# Designing a minibinder for a DUF2380 protein

How can a small protein grip a surface where greasy side chains sit beside charges of both signs? Covering nonpolar groups is usually favorable, but burying a charge without a partner is costly. That is the problem posed by this site on a DUF2380 domain-containing protein from Rhodobacterales.

Target sequence: MRRLLILLLLLAGPASAEDLWNGRTAAFFGLTFIDTSTEGALNGKRADEAERIERAERQAADAFAAHGVELLDLAPVAEDLARIRNPATCGGCELRMARALGADYAVVGEVQKVSNLILAMNLYVKEVSTGRQIRGQAVDIRGNTDESWQRGMRYILERNIFR

Starting 93-residue binder: EELTEEDVKKLLGDDVKVYLKHFDDDYGDDEKNVYAALLTFKADGDPEERIRQILEPLANEVEKRGFKMRVSPEEVLRPSPNSYILFIEFKAQ

The predicted pose of the binder on its target:
Amino acid sequence: MRRLLILLLLLAGPASAEDLWNGRTAAFFGLTFIDTSTEGALNGKRADEAERIERAERQAADAFAAHGVELLDLAPVAEDLARIRNPATCGGCELRMARALGADYAVVGEVQKVSNLILAMNLYVKEVSTGRQIRGQAVDIRGNTDESWQRGMRYILERNIFR
Amino acid sequence: EELTEEDVKKLLGDDVKVYLKHFDDDYGDDEKNVYAALLTFKADGDPEERIRQILEPLANEVEKRGFKMRVSPEEVLRPSPNSYILFIEFKAQ
């Protein structure tokens, strides 16, 4: 009599989106604006682009809050952050600062202006305990308007971060 | 159909610098399959004739491929006295 051994593969289901977010804390270091455009070189900084940065930051912050993530006060690392040109390209300084705040996550973003027709937006989330990126999306933005920036950030948040 | 940077360069010649970016996602309810072009060229004096010489064959070619061309005159940039940049979109129909 041959005993048939049935090997049961226990497949762990993916954690629900709620398990990743609800009740967790994050340090959100904002969006760095990187203007490599000829227009920017000729005309300098624009108030409307500064306002779009602030609006996109609020849009992201509101989305994290809506998913139960507490965004921690950055005051304890403000002096450190002020010396950093871009938290996205600082060799891990965002993780160091988020760890000092006791955050579960570090969140950083960028907006690159190539021209008034072509921008790129990036947002990522790293888990502080592992240093691993758990979410991240770069999108190309067509046009430099309130609407194009809002759509780009919405796409990142809805299709990648909080899918 | 597909539009490549090489296609545009062959059409316009070596004296027009071409940068082409393809946007294949509408990010919600906006337009899909759009190309943005930055065309850098030189012109002595009034650039209007040179602009027409660039735009006419380009509009004809992209229309054959199923695109409509959109140009904003407000987006003609002049980085130096004889250098100009055109900002153009090609939208799939």
């Amino acid at each position: 009599m041959r005993r048939l051994l049935i090997l049961l593969l226990l497949l762990a289901g993916p954690a629900s989106a709620e398990d990743l977010w609800n009740g967790r804390t994050a340090a959100f270091f904002g969006l760095t604006f990187i203007d490599t455009s000829t227009e920017g070189a000729l005309n300098g900084k624009r108030a409307d682009e500064a306002e779009r940065i602030e609006r996109a930051e609020r849009q992201a912050a509101d989305a994290f809050a809506a998913h139960g993530v507490e965004l921690l006060d950055l005051a304890p690392v403000a002096e450190d952050l002020a010396r950093i040109r871009n938290p996205a390209t600082c060799g891990g300084c965002e993780l160091r600062m988020a760890r000092a705040l006791g955050a579960d996550y570090a969140v950083v973003g960028e907006v690159q202006k190539v021209s008034n027709l072509i921008l790129a937006m990036n947002l990522y989330v790293k888990e502080v305990s592992t240093g691993r990126q758990i979410r991240g999306q770069a999108v190309d933005i067509r046009g430099n308007t309130d609407e194009s920036w809002q759509r780009g950030m919405r796409y990142i948040l809805e299709r990648n971060i909080f899918r | 159909e597909e539009l490549t940077e090489e296609d545009v360069k062959k059409l316009l010649g070596d004296d027009v610098k071409v940068y082409l970016k393809h946007f294949d996602d509408d990010y919600g309810d906006d337009e899909k399959n759009v190309y943005a072009a930055l065309l850098t060229f030189k012109a002595d004096g009034d650039p209007e004739e040179r602009i027409r010489q660039i735009l006419e064959p380009l509009a004809n070619e992209v229309e054959k491929r199923g695109f409509k061309m959109r140009v904003s005159p407000e987006e003609v940039l002049r980085p130096s006295p004889n250098s100009y940049i055109l900002f153009i979109e090609f939208k799939a129909q």

Every structure and binding effect here is computed, not measured. Each variant is built on the current lead, the best design so far, and compared with it. The starting binder has no reliably modelled position on the target.

## The binder's loops and later strands

Problem: Binder Tyr27 lies in a loop, with no contacts that can yet be assigned. Would Tyr27Glu be worth keeping?

Solution: No, predicted binding declines, and Tyr27 stays. The variant's placement is also uncertain, so contacts cannot explain the result.

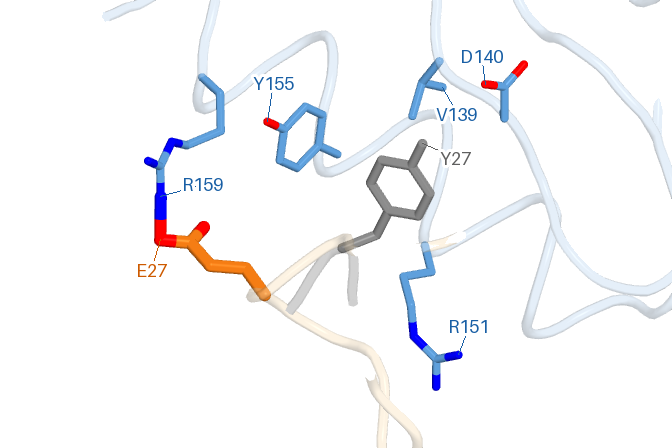
Tyr27Glu near target Val139, Asp140 and Tyr155, with the old side chain gray, the new one orange and target residues blue. Dashes in these pictures mark polar contacts in a single prediction; the description keeps to bonds found in a majority of the models.

Problem: Asp30, in the same binder loop, also lacks dependable contacts. Does Asp30Pro gain or lose affinity?

Solution: It gains predicted affinity and becomes the current lead. The complex can now be modelled with confidence, with Pro30 just grazing target Arg151. So light a touch suggests that proline helps by restricting the loop's backbone.

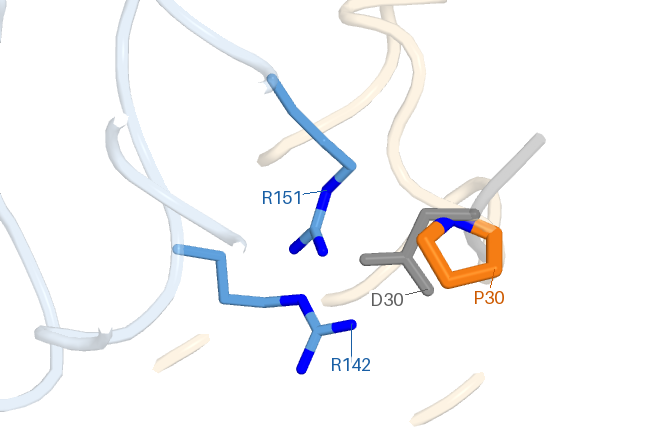
Asp30Pro with target Arg142 and Arg151.

Problem: Binder Tyr27 now rests against target Val139 and Tyr155, while Leu77, on the binder's fourth strand, meets target Thr38, Glu39 and Leu42. Does Tyr27Arg + Leu77Lys strengthen the hold?

Solution: No, predicted binding gets much weaker, and both substitutions are dropped. The binder no longer docks convincingly. Putting charges against two partly nonpolar patches is a plausible cause, though neither substitution can be blamed individually.

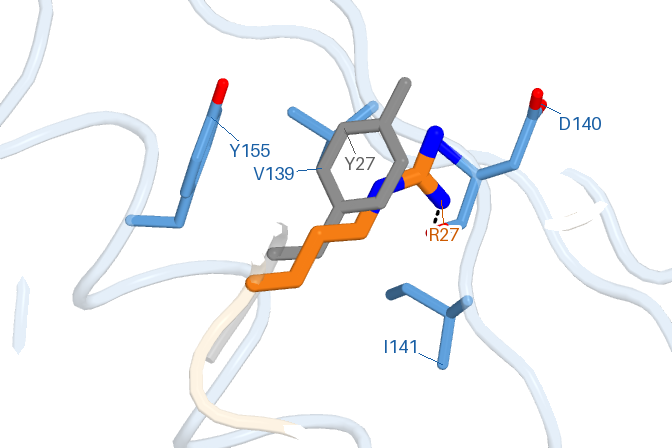
The Tyr27Arg substitution with target Val139, Asp140, Ile141 and Tyr155.

Problem: Binder Asp15 sits in a loop and makes no lasting contact with the target. Is Asp15Glu enhancing, neutral or detrimental?

Solution: Neutral, by prediction, so Asp15 stays. Glu15 keeps the same charge and still engages nothing. A new contact between binder Tyr27 and target Gly152 brings no evident benefit.

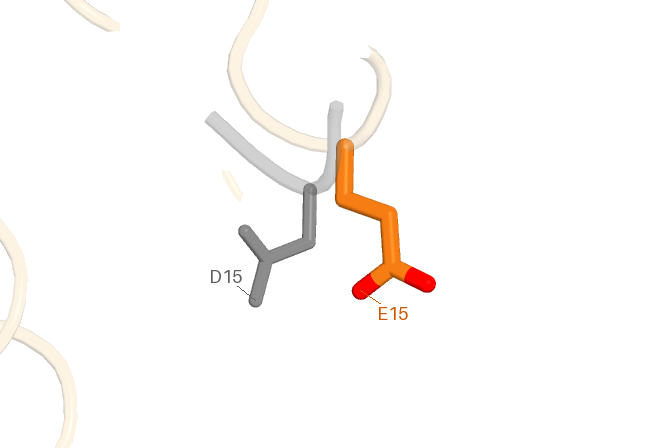
Asp15Glu, with no target residue close enough to draw.

Problem: Binder Arg70, in a loop, lies near the like charge of target Arg142. Phe87, on the binder's fifth strand, leans on target Glu39. Does Arg70Gln + Phe87Glu improve binding?

Solution: Yes, in the model, and this variant becomes the current lead. Gln70 has no steady partner, and Glu87 lies against target Leu117. Binder Tyr27 adds contact with target Asp140, and binder Asp29 forms a salt bridge to target Arg151. Binder Glu31 trades its salt bridge with target Arg142 for packing, while binder Tyr19 leaves target Val114. Relief of repulsion near the target's arginines may explain the gain, but the credit belongs to the pair.

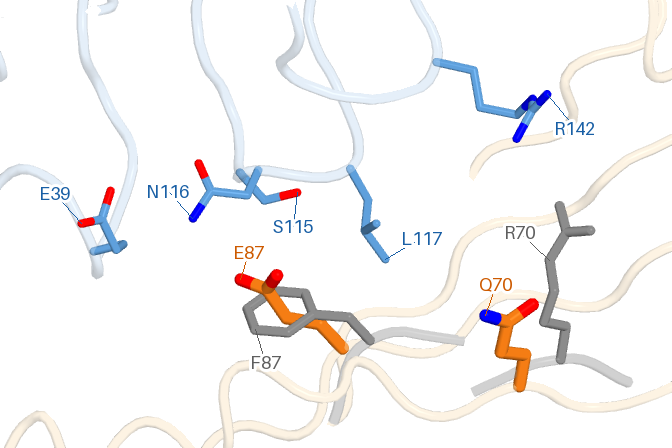
Arg70Gln + Phe87Glu with target Glu39, Leu117 and Arg142.

Problem: Val76, on the binder's fourth strand, has no persistent target contact. With Val76Asn, does the binder hold on any differently?

Solution: Yes, it is predicted to lose some hold, so Val76 stays. Asn76 does not engage the target either. Binder Tyr27 loses target Val139, although binder Glu31 regains its salt bridge and Glu87 hydrogen-bonds to target Ser115. Valine suits strands better than asparagine does, so the cost may come through the binder's fold.

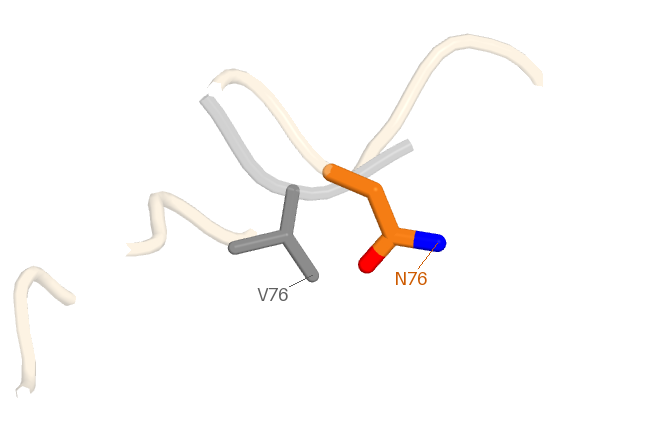
Val76Asn, with no target residue near enough to show.

## The first strand and the loop that follows

Problem: Phe23, on the binder's first strand, nestles against target Ile118, Asp140, Ile141 and Arg142. Would Phe23Arg be worth adopting?

Solution: No, predicted binding declines sharply, and Phe23 stays. No trustworthy arrangement of the complex remains. Arginine could in principle pair with Asp140, but it probably fits poorly between the isoleucines, and it brings a positive charge toward Arg142.

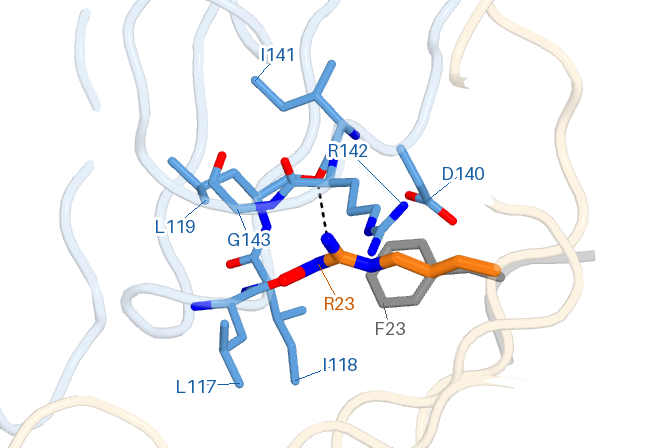
Phe23Arg with target Ile118, Asp140, Ile141 and Arg142.

Problem: In the current lead, binder Pro30 sits against target Arg151. Does Pro30Ile gain or lose affinity?

Solution: It loses predicted affinity, and proline is retained. Ile30 still touches Arg151, but binder Asp29 loses its salt bridge to target Arg142, and new polar contacts from binder Tyr27, Glu31 and Glu87 do not compensate. Since proline outperforms both aspartate and isoleucine, its backbone constraint seems more useful than hydrophobicity alone.

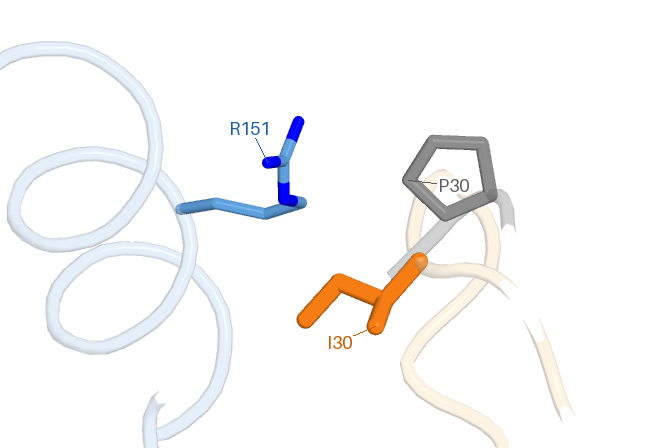
Pro30Ile beside target Arg151.

Problem: Two binder loop residues make only glancing contacts, Gly28 with target Arg151 and Tyr155, and Arg78 with target Leu42. Does Gly28Glu + Arg78Tyr strengthen the hold?

Solution: No, modelled binding gets weaker, and neither is kept. Glu28 packs against Arg151 and forms a salt bridge to target Arg154, but also approaches the like charge of target Glu158. Tyr78 only brushes Leu42, and binder Tyr27 loses target Asp140. Repulsion or the loss of glycine's flexibility may outweigh the new bridge, though a cost from Tyr78 cannot be excluded.

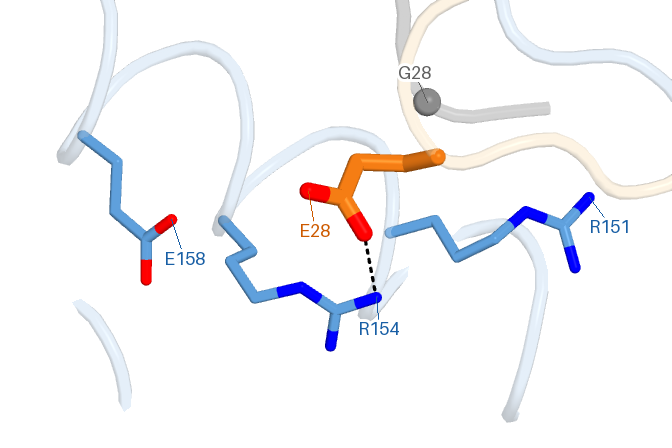
The Gly28Glu substitution with target Arg151, Arg154 and Glu158.

Problem: Binder Phe23 spans target Ile118 and the stretch from Asp140 to Arg142. Is Phe23Ile enhancing, neutral or detrimental?

Solution: Strongly detrimental, by prediction, so it is discarded. The binder's placement again becomes uncertain. Isoleucine is nonpolar and suits a strand, so the site likely needs the reach and flat face of the ring as well.

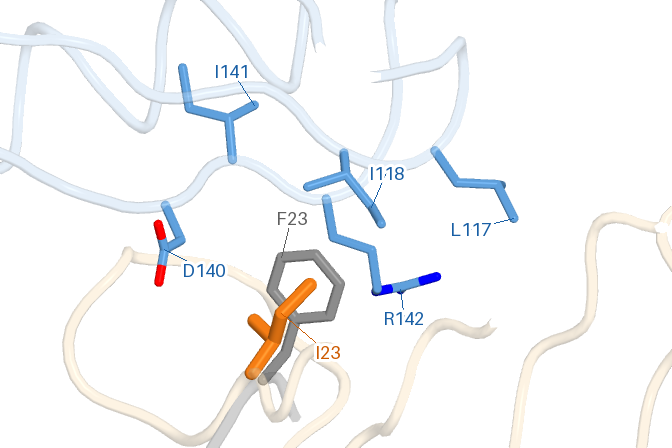
Phe23Ile with target Ile118, Asp140, Ile141 and Arg142.

Problem: Binder Phe23 covers that same patch, and binder Leu77 contacts target Thr38 and Glu39. Does Phe23Asn + Leu77Phe improve binding?

Solution: No, it makes predicted binding far worse, with no dependable docking, and the current lead stands. Losing the ring at position 23 could be enough, given the other replacements there. The effect of Leu77Phe alone remains unknown.

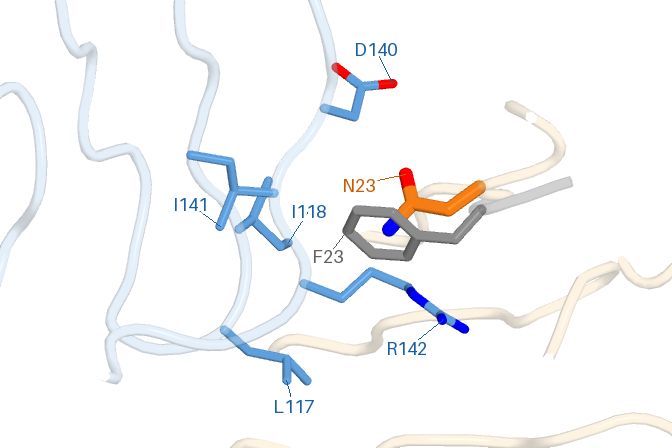
The Phe23Asn substitution with target Ile118, Asp140, Ile141 and Arg142.

Problem: Lys21, on the binder's first strand, lies along target Ile118 and Asp140 and forms a salt bridge with the latter. Does Lys21Ala change the hold?

Solution: Yes, the predicted hold is much poorer, so Lys21 stays. Ala21 reaches only Ile118. Binder Phe23 loses Ile118 and binder Tyr27 loses Asp140, and contacts gained by binder Tyr19, Glu31 and Glu87 do not make up the difference. Lysine apparently supplies both a hydrocarbon stem for packing and a charged tip for pairing.

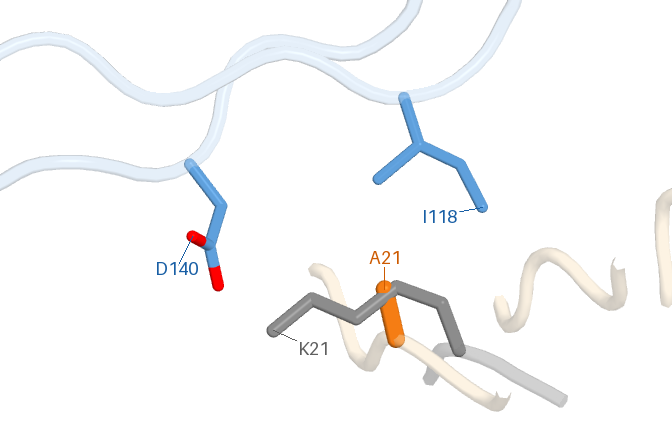
Lys21Ala with target Ile118 and Asp140.

Problem: Binder Lys21 pairs with target Asp140, and binder Asp29, in the loop, forms salt bridges with target Arg142 and Arg151. Would Lys21Ile + Asp29Asn be worth keeping?

Solution: No, computed binding declines, and both are set aside. Ile21 touches target Ile118 and Asp140, and Asn29 touches Arg151, but their salt bridges are gone, even as binder Asp26 picks one up with Arg142. The decline is smaller than with Lys21Ala, which suggests that bulk at position 21 preserves part of lysine's role. The second substitution makes that comparison imperfect.

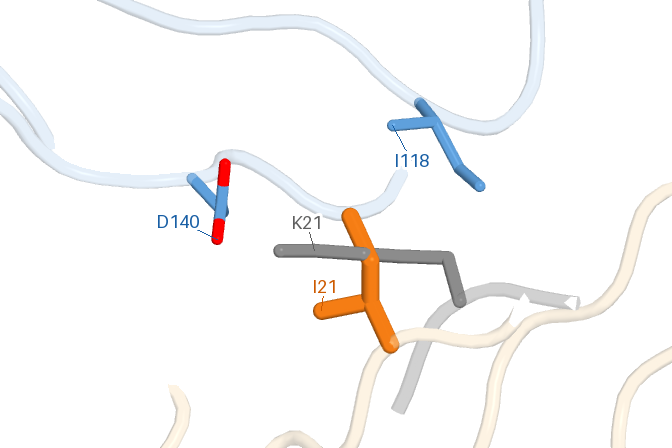
The Lys21Ile substitution with target Ile118 and Asp140.

## Around the binder's last two strands

Problem: Ser72, in a binder loop before the fourth strand, has no stable contact with the target. Does Ser72Pro gain or lose affinity?

Solution: It gains predicted affinity and becomes the current lead. Pro72 makes no steady contact itself, but binder Glu75 now hydrogen-bonds to target Asn116. Glu75 also nears the like charge of target Glu39, and binder Leu38 leaves target Ile118. Proline may stiffen the loop and position the following strand, although these mixed changes do not settle the cause.

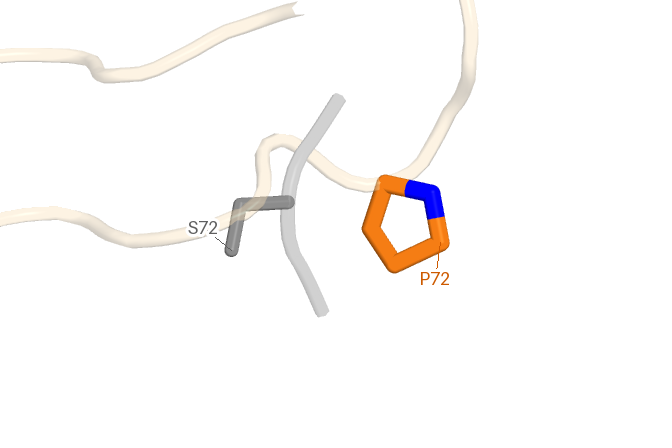
Ser72Pro, with the old binder laid onto the new pose and no target residue close enough to draw.

Problem: Glu89, on the binder's fifth strand, touches target Leu117 and forms a salt bridge with target Arg142. Does Glu89Phe strengthen the hold?

Solution: No, predicted binding stays roughly where it was, and Glu89 remains. Phe89 packs against both residues, and binder Asp25 and Glu31 gain backbone hydrogen bonds with Arg142. Meanwhile, binder Lys21 loses packing on target Asp140 and binder Phe23 loses target Ile141. The gains seem to offset these losses and the missing bridge.

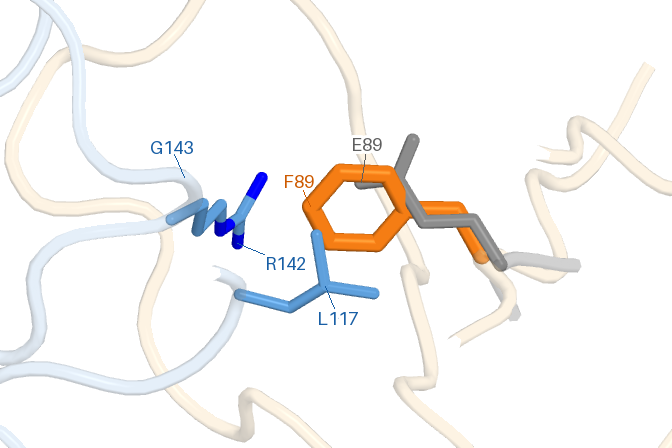
Glu89Phe with target Leu117, Arg142 and Gly143.

## What this target wants

The best design carries Asp30Pro + Arg70Gln + Ser72Pro + Phe87Glu. Its interface is modelled confidently, and its predicted binding is far better than that of the starting binder.

Final sequence: EELTEEDVKKLLGDDVKVYLKHFDDDYGDPEKNVYAALLTFKADGDPEERIRQILEPLANEVEKRGFKMQVPPEEVLRPSPNSYILEIEFKAQ

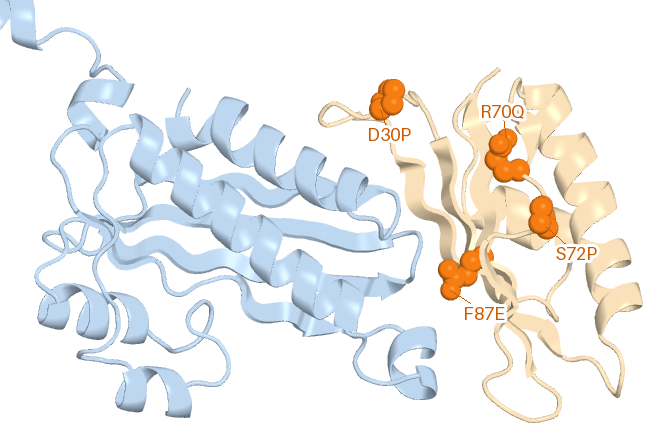
The final complex, with the target pale blue, the binder pale orange and side chains that differ from the start as orange spheres.

The predictions favor a core on the binder's first strand: an aromatic ring at position 23 against target Ile118 and Asp140 to Arg142, and a long, positive side chain at 21 to pair with Asp140. Binder Tyr27 extends the interface over target Val139 and Tyr155, and Leu77 covers target Thr38, Glu39 and Leu42, though leucine's importance is never isolated.

Around the target's Arg142 and Arg151, the models favor an acidic binder surface, including Asp29 and the combination of neutral Gln70 with Glu87. Position 89 accepts either glutamate or phenylalanine. Prolines at 30 and 72 and valine at 76 are also preferred, probably for the shape they give the binder.

The predictions argue against replacing the ring at 23, shortening Lys21, putting a charge at 27, or counting on a new salt bridge without checking the charges and packing around it.